# Designing a minibinder for an HDIG domain-containing protein

The target is an HDIG domain-containing protein from Actinomycetota.

Target sequence: MPGTWGHLARRYREGVFSTPLGTAEWNWVESLLTDPERVAFREQLTADQRHGYQAARAAEAILGSDRTGVRAALLHDIGKRHARLGLVGRALVSAAIRLKVPLWRRARTYRDHGRIGSEELAGWGAEALVVEFARNHHDVRPPSIEEAVWEALCETDKPH

Starting binder: SDDEERDRLEDEIDRAIEEFDDTFEEFPRLLRRVKRSGRSGRRSQREFDRLLRRLSRLFDRIIRLLREYIRLHRR

Backbone model:
Amino acid sequence: MPGTWGHLARRYREGVFSTPLGTAEWNWVESLLTDPERVAFREQLTADQRHGYQAARAAEAILGSDRTGVRAALLHDIGKRHARLGLVGRALVSAAIRLKVPLWRRARTYRDHGRIGSEELAGWGAEALVVEFARNHHDVRPPSIEEAVWEALCETDKPH
Amino acid sequence: SDDEERDRLEDEIDRAIEEFDDTFEEFPRLLRRVKRSGRSGRRSQREFDRLLRRLSRLFDRIIRLLREYIRLHRR
Repeated sequence: MPGTWGHLARRYREGVFSTPLGTAEWNWVESLLTDPERVAFREQLTADQRHGYQAARAAEAILGSDRTGVRAALLHDIGKRHARLGLVGRALVSAAIRLKVPLWRRARTYRDHGRIGSEELAGWGAEALVVEFARNHHDVRPPSIEEAVWEALCETDKPH
Repeated sequence: SDDEERDRLEDEIDRAIEEFDDTFEEFPRLLRRVKRSGRSGRRSQREFDRLLRRLSRLFDRIIRLLREYIRLHRR
């Protein structure tokens, strides 16, 4: 890796774009969540909270008033919080996965965040769509999810 | 044993990455403080340099630990 930390600092400033959710945004998010879901959502990095909020709003725009799809978008990444990785740590783990480096403990947790989050959500009684999207959002569509709904949810997960 | 060595290396890697993330998060706080103070630049510059050196050392340590971890898995 090049030794220019000035370049990294500049990229960090450009990348630290995530603003904390405001009061109205938190009220909206929490109106959709049960108590254990609220705890998990708040335990996420600010960037993940913002991403989940944005994905949920996009899902609302595409799928309408169906709260289950909005909840699926909102909660799909909560498993990431268990890896306890900041922004740079995640970049390192993602690179390691891409390069087929043997994964250490927290890296395996990050790789498996879909499964881990889905198991939590299922244990809390979340809807099947919420559980299955969390489990499979980096993979092929499961047969249990209608194609149109799946494509809408995957579209909401894309960076904007 | 290999299992004990693997566990030790995993702990060291996790700790080093956590320290890196924590140190990296100090930059926005420092930059905001420098921006507001304007002209207290020399002390702030030394703090910035210290953080950069710490990040560099942590990165080198992470790479060394990962190389050792990879070597263990190739055996």

Every structure and binding outcome here comes from computation rather than measurement.

## Around the target's Gly86 and Trp104

Q: Would a candidate with E10Q, D21E, L31V and F59V be preferred over the starting binder?

A: No, it is predicted to bind far worse, with no reliable placement on the target. In the starting binder, Glu10 forms salt bridges with target Arg105 and Arg108, which neutral glutamine cannot do. Binder Asp21 hydrogen-bonds to the target backbone at Gly86, Val88 and Gly89, where glutamate may be too long. Binder Leu31 and Phe59 make little or no contact. The starting design remains the current lead.

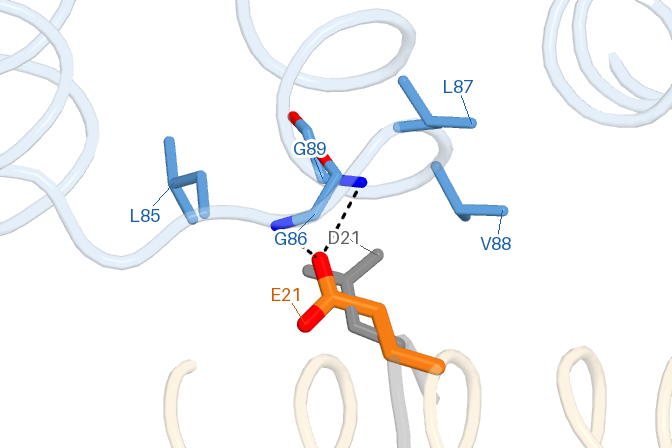
D21E beside target Leu85 to Gly89, with the old side chain gray, the new one orange and target residues blue. These views use one predicted model apiece and draw its polar contacts as dashes; the text counts only contacts that most of the models share.

Q: I need a binder at least as good as the current lead. Does E10Q with D11Y, E25R and I70K clear that bar?

A: No, it falls far short in the prediction, and its position is uncertain. Binder Glu10 and Asp11 both pair with target Arg105, and both lose their charge. Lysine replaces an isoleucine that rests against the target's nonpolar Val101 and Pro102, while binder Glu25 has no stable contact. Several of these substitutions could be responsible.

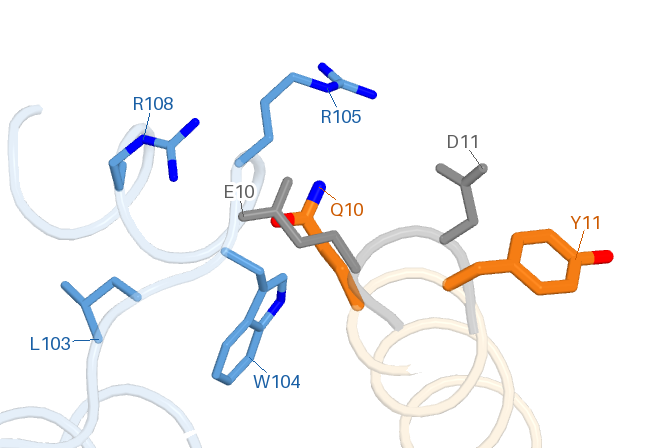
E10Q and D11Y near target Trp104, Arg105 and Arg108.

Q: How do I13R, F24A, F59I and L66Y together affect the thermodynamic favourability of binding?

A: It is predicted to drop sharply, and no dependable complex emerges. Binder Ile13 and Leu66 both lie against target Trp104, where arginine would add charge and tyrosine bulk. Alanine removes the ring that meets target Tyr12 and Val88, while binder Phe59 only grazes target Leu92. Their separate effects are unknown.

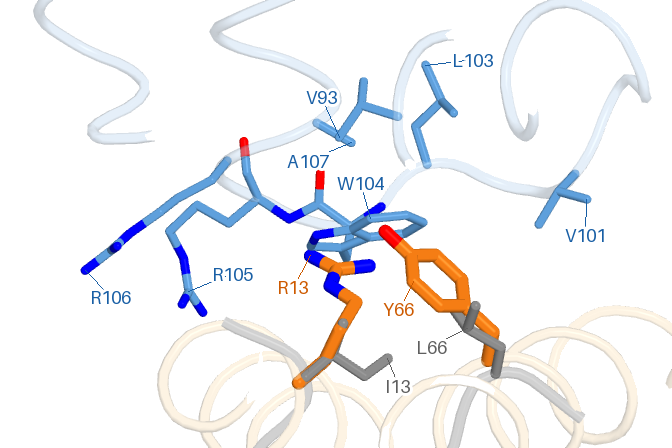
L66Y and I13R, overlaid on the earlier design's pose, near target Val101, Leu103 and Trp104.

Q: Would L66G be preferred over the current lead?

A: No, the lead is expected to bind much better. Leu66, on the binder's second helix, covers part of target Trp104, and glycine loses that contact. This single substitution suggests that the indole needs a hydrophobic partner here, though glycine may also loosen the helix.

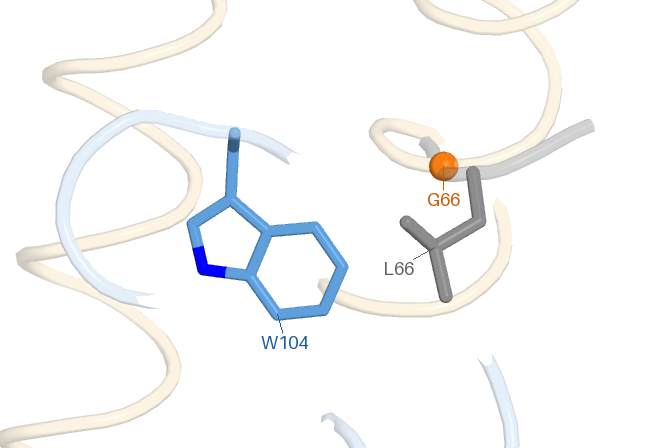
L66G beside target Trp104.

Q: Does a candidate with E10A, I13L, D14T and D21E at least match the current lead?

A: No, its predicted binding is far poorer, without a trustworthy pose. Binder Asp14 hydrogen-bonds to target Trp104 and the Arg106 backbone, and pairs with Arg105. Replacing both it and Glu10 strips negative charge from beside these arginines, a plausible cause. However, the substitutions at 13 and 21 also alter contacting residues.

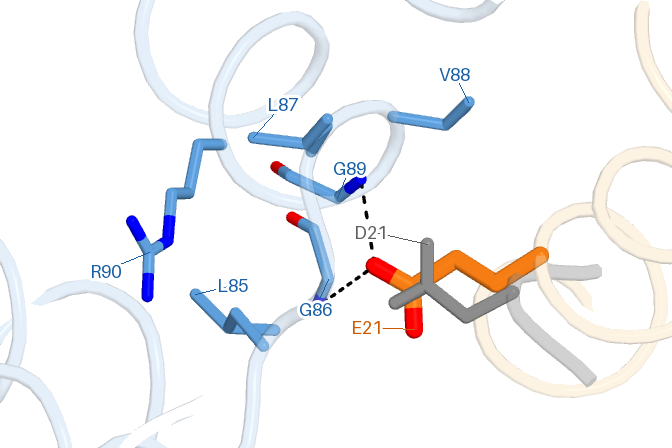
D21E alongside target Leu85 to Arg90.

Q: What does R32H do to the favourability of binding?

A: It is essentially unaffected in the model. Neither arginine nor histidine at binder position 32 makes lasting contact with the target, which probably explains the tolerance. The current lead stays.

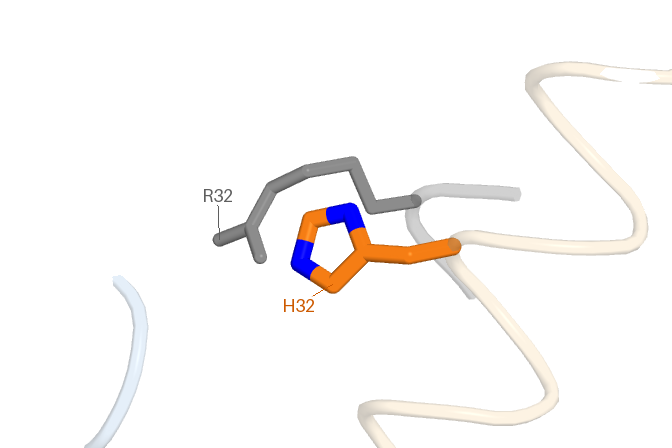
R32H, with no target residue near enough to be drawn.

Q: Would E10D, I17L, L52M and S56K give a binder preferable to the current lead?

A: No, it is predicted to be far weaker, with no well-defined binding position. Aspartate keeps the charge of binder Glu10 but has less reach toward the target's arginines. Leucine reshapes a side chain that touches target Trp104, while binder positions 52 and 56 lie off the interface. The first two substitutions are the likelier causes, but neither is isolated here.

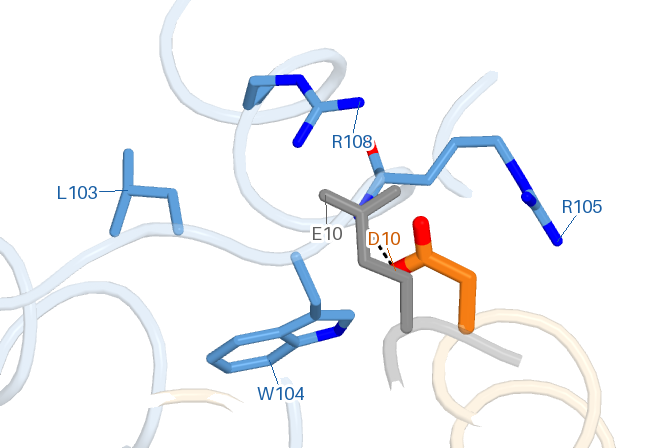
E10D near target Trp104, Arg105 and Arg108.

## Beside the target's Pro102, Tyr12 and Val88

Q: Is H73G at least as good as the current lead?

A: No, it is predicted to fall short. His73, near the end of the binder's second helix, leans on target Pro102, and glycine gives up this ring-to-ring contact. Binder Asp14 also loses its hydrogen bond to the target's Arg106 backbone, so the effect may extend beyond the substituted site.

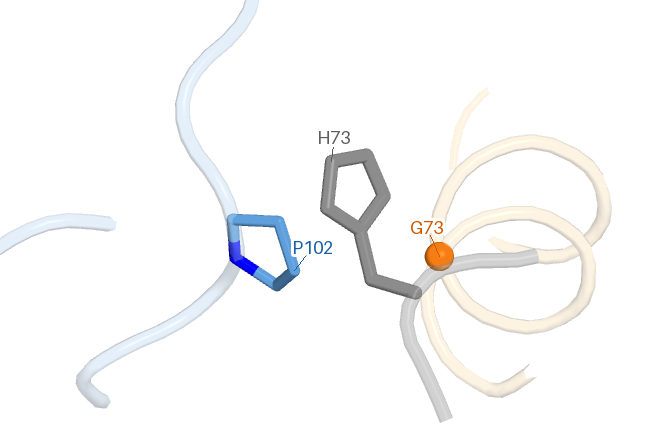
H73G beside target Pro102.

Q: How does F24Y affect the favourability of binding?

A: The computed favourability stays about the same. Binder Phe24 touches target Tyr12 and Val88, whereas tyrosine keeps only Val88. That particular contact with Tyr12 appears dispensable, and the current lead is retained.

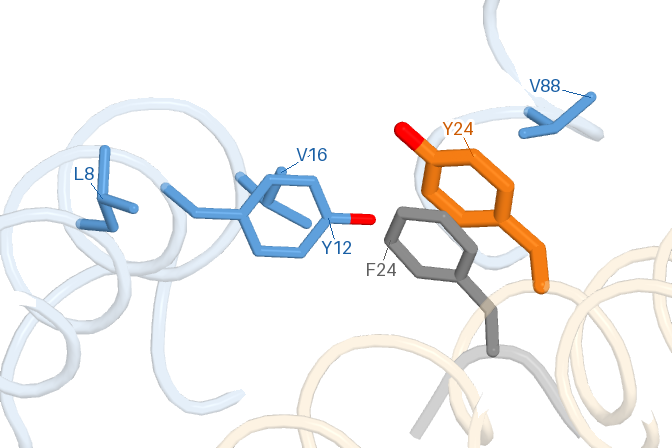
F24Y among target Leu8, Tyr12, Val16 and Val88.

Q: Would E18Q, F24H, R32H and L66I together be preferred over the current lead?

A: Yes, this candidate is predicted to bind better. Binder His24 keeps the contacts with target Tyr12 and Val88 and adds a hydrogen bond to Tyr12, which phenylalanine cannot make. Binder Gln18 exchanges a salt bridge with target Arg106 for a hydrogen bond, and Ile66 preserves the hydrophobic contact with target Trp104. His32 still makes no steady contact, and made little difference alone. The new bond to Tyr12 may help, but the credit cannot be assigned. All four substitutions carry forward into the new lead.

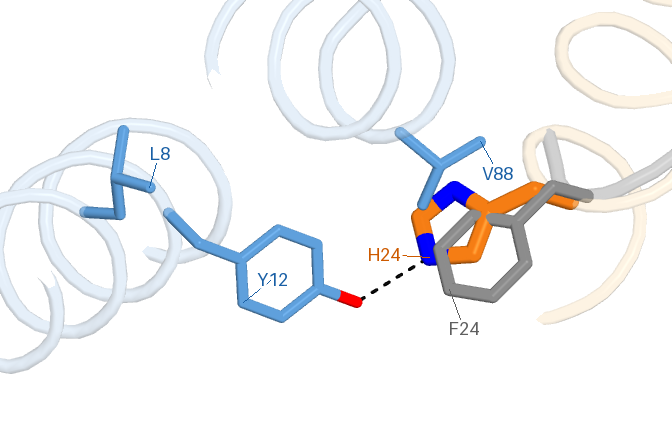
F24H near target Leu8, Tyr12 and Val88.

Q: With that design as the bar, does a candidate with D7E, F20I, H24V and I66F clear it?

A: Yes, it roughly matches it in the prediction, though it does not replace it. Binder position 7 goes from a salt bridge with target Arg105 to a glancing touch. Positions 20 and 24 both keep target Val88 but lose Leu92 and Tyr12, respectively. Phe66 still meets target Trp104. New contacts, from binder Ile17 to target Leu92 and binder Pro28 to target Val16, may offset the losses.

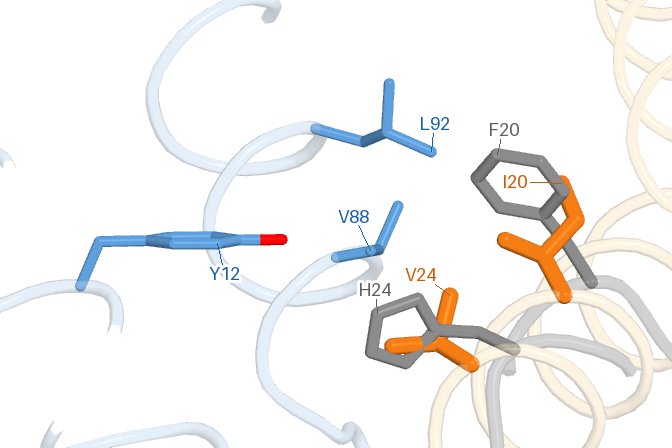
H24V and F20I near target Tyr12, Val88 and Leu92.

Q: How does favourability respond to I13Q, D14E, H24F and I62P?

A: It is computed to fall steeply, and the binder's placement becomes unreliable. Glutamine puts a polar group against target Trp104, glutamate lengthens the well-connected binder Asp14, and phenylalanine cannot hydrogen-bond to target Tyr12. Proline replaces an isoleucine touching target Leu92 and could kink the second helix. Phe24 is an unlikely main cause, since the starting binder accommodates it.

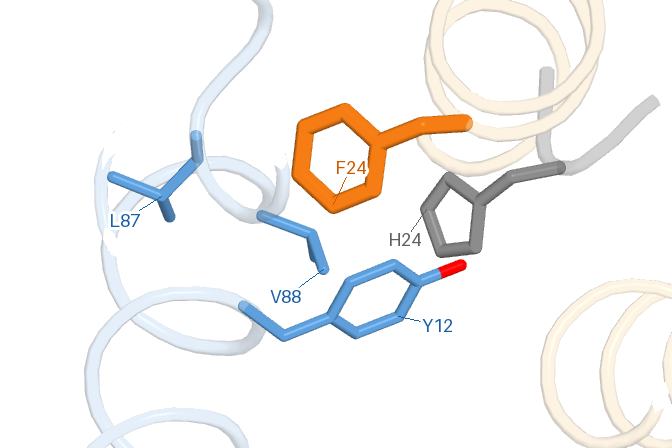
H24F near target Tyr12, Leu87 and Val88.

## Along the target's arginines

Q: Would E10W, I13L, D14W and H24W be preferred over the current lead?

A: No, the lead is predicted to bind far better, and the candidate finds no convincing pose. Bulky, neutral tryptophans replace binder Glu10 and Asp14, which both pair with target Arg105, and His24, which bonds to target Tyr12. The contact from binder Ile13 to target Trp104 may also change. Lost charge and crowding are both plausible causes.

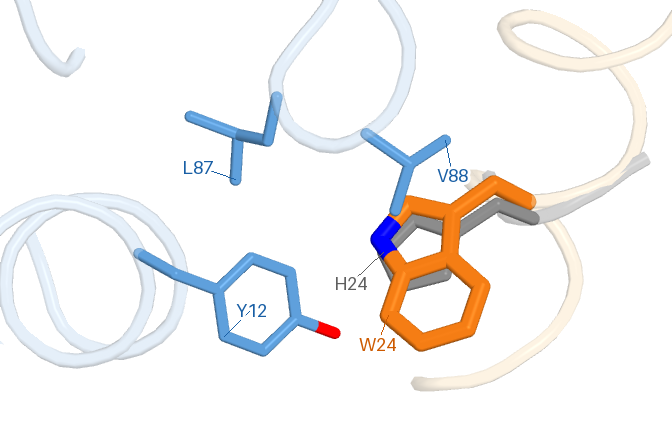
H24W, overlaid on the earlier design's pose, near target Tyr12, Leu87 and Val88.

Q: Does E10Y alone reach the standard of the current lead?

A: No, predicted binding falls far below it, with no credible placement. Binder Glu10 lies against target Trp104 and Arg105 while forming salt bridges with Arg105 and Arg108. Tyrosine is larger and uncharged, and this one substitution is enough to unsettle the modelled complex.

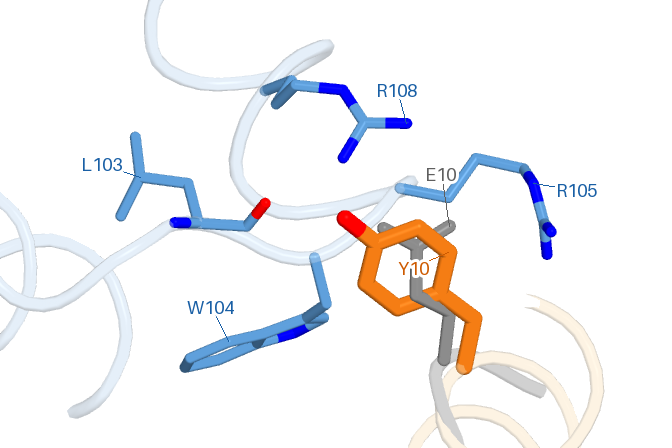
E10Y, overlaid on the earlier design's pose, near target Trp104, Arg105 and Arg108.

Q: What happens to the favourability of binding with E10D alone?

A: It is predicted to decline greatly. Binder Asp10 still touches target Trp104, pairs with Arg105 and even gains a hydrogen bond to the Arg105 backbone. However, the salt bridge to Arg108 disappears, as does the bond from binder Asp14 to Trp104. Position 10 appears to need glutamate's length as well as its charge, consistent with the poor predictions for every candidate that replaces it.

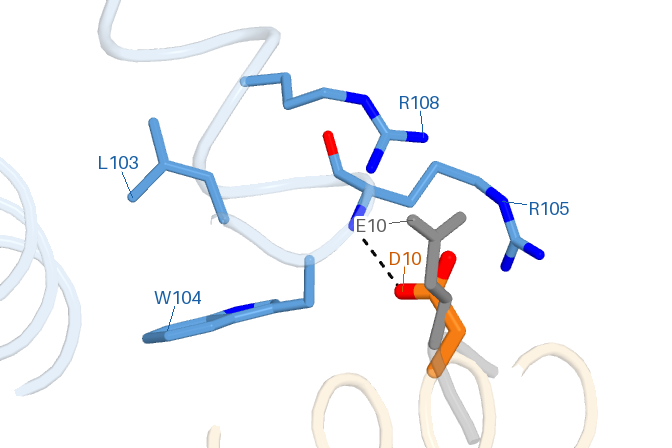
E10D beside target Leu103, Trp104, Arg105 and Arg108.

## Around the target's Val88 and Arg106

Q: Would F20M be preferred over the current lead?

A: Yes, it is expected to bind better. In the lead, binder Phe20 touches target Val88 and Leu92, while methionine touches only Val88. The contacts therefore do not explain the gain, although a flexible nonpolar chain may fit more comfortably than a rigid ring. This candidate becomes the current lead.

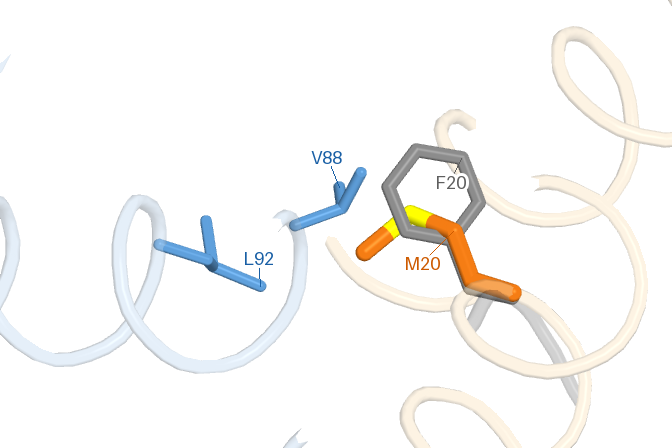
F20M beside target Val88 and Leu92.

Q: Is M20Y at least as good as this lead?

A: No, it falls short in the model. Tyrosine and methionine both contact target Val88, so the contacts leave the difference unexplained. Both aromatic residues fare worse than methionine, which suggests that a ring suits this position less well. Binder Met20 stays.

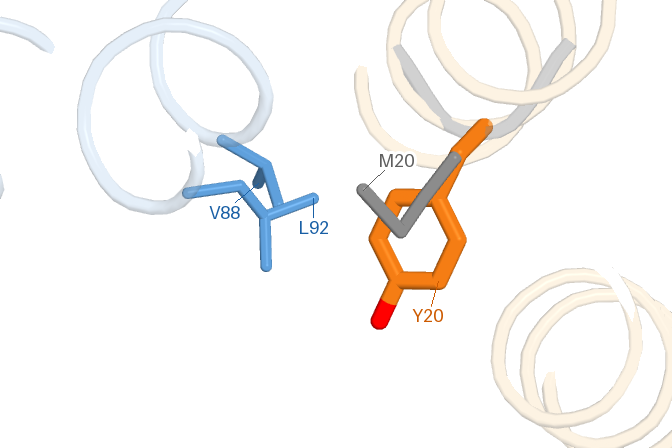
M20Y beside target Val88 and Leu92.

Q: How do D14W, Q18D, H24L and H73I affect the favourability of binding?

A: It is predicted to go down sharply, leaving the pose in doubt. Tryptophan removes the carboxylate with which binder Asp14 engages target Trp104 and Arg105. Aspartate shortens the side chain bonding to target Arg106, leucine cannot hydrogen-bond to target Tyr12, and isoleucine replaces the ring against target Pro102. D14W is a reasonable suspect, but it is never tested alone.

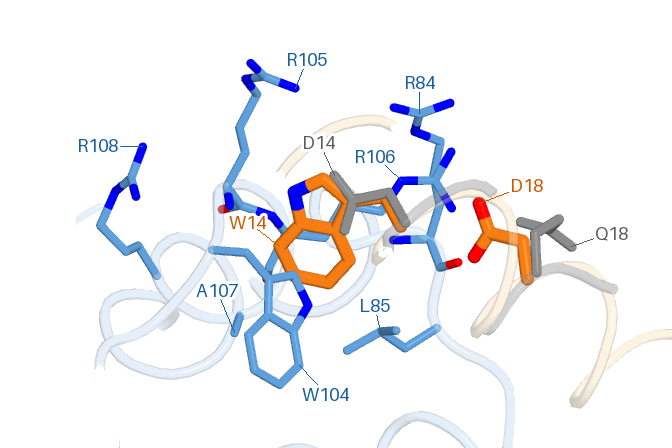
D14W and Q18D, overlaid on the earlier design's pose, near target Arg84, Leu85 and Trp104 to Arg108.

## The whole interface

The best design overall carries E18Q, F20M, F24H, R32H and L66I. It is predicted to bind better than the starting binder, and its interface is modelled with confidence.

Final binder: SDDEERDRLEDEIDRAIQEMDDTHEEFPRLLHRVKRSGRSGRRSQREFDRLLRRLSRLFDRIIRLIREYIRLHRR

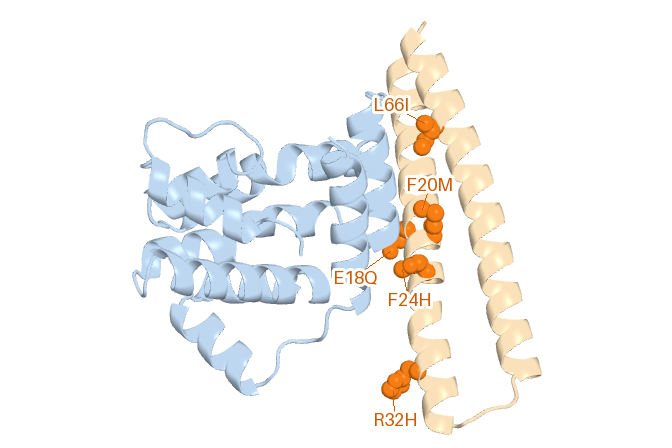
The final complex, with the target pale blue, the binder pale orange and side chains that differ from the start as orange spheres.

The predictions favor a hydrophobic cradle for target Trp104, formed by binder Ile13, Ile17, Ile66 and Tyr69. Leucine, isoleucine and phenylalanine all appear in well-predicted designs at position 66. Binder Tyr69 also hydrogen-bonds to the target's Leu103 backbone, and joins Ile70 and His73 against target Pro102.

Beside this cradle, they favor acidic side chains facing target Arg105 and Arg108, with the clearest evidence for binder Glu10. Binder Asp7, Asp11 and Asp14 also pair with Arg105, while neutral Gln18 can serve target Arg106. Asp14 and the backbone-binding Asp21 look worth keeping, though both are changed only alongside other substitutions.

At target Val88, the predictions favor methionine over phenylalanine or tyrosine at binder position 20. Position 24 is more permissive, with histidine offering a hydrogen bond to target Tyr12. The changes they most clearly disfavor are shortening Glu10, replacing it with an uncharged ring, and putting glycine at 66 or 73.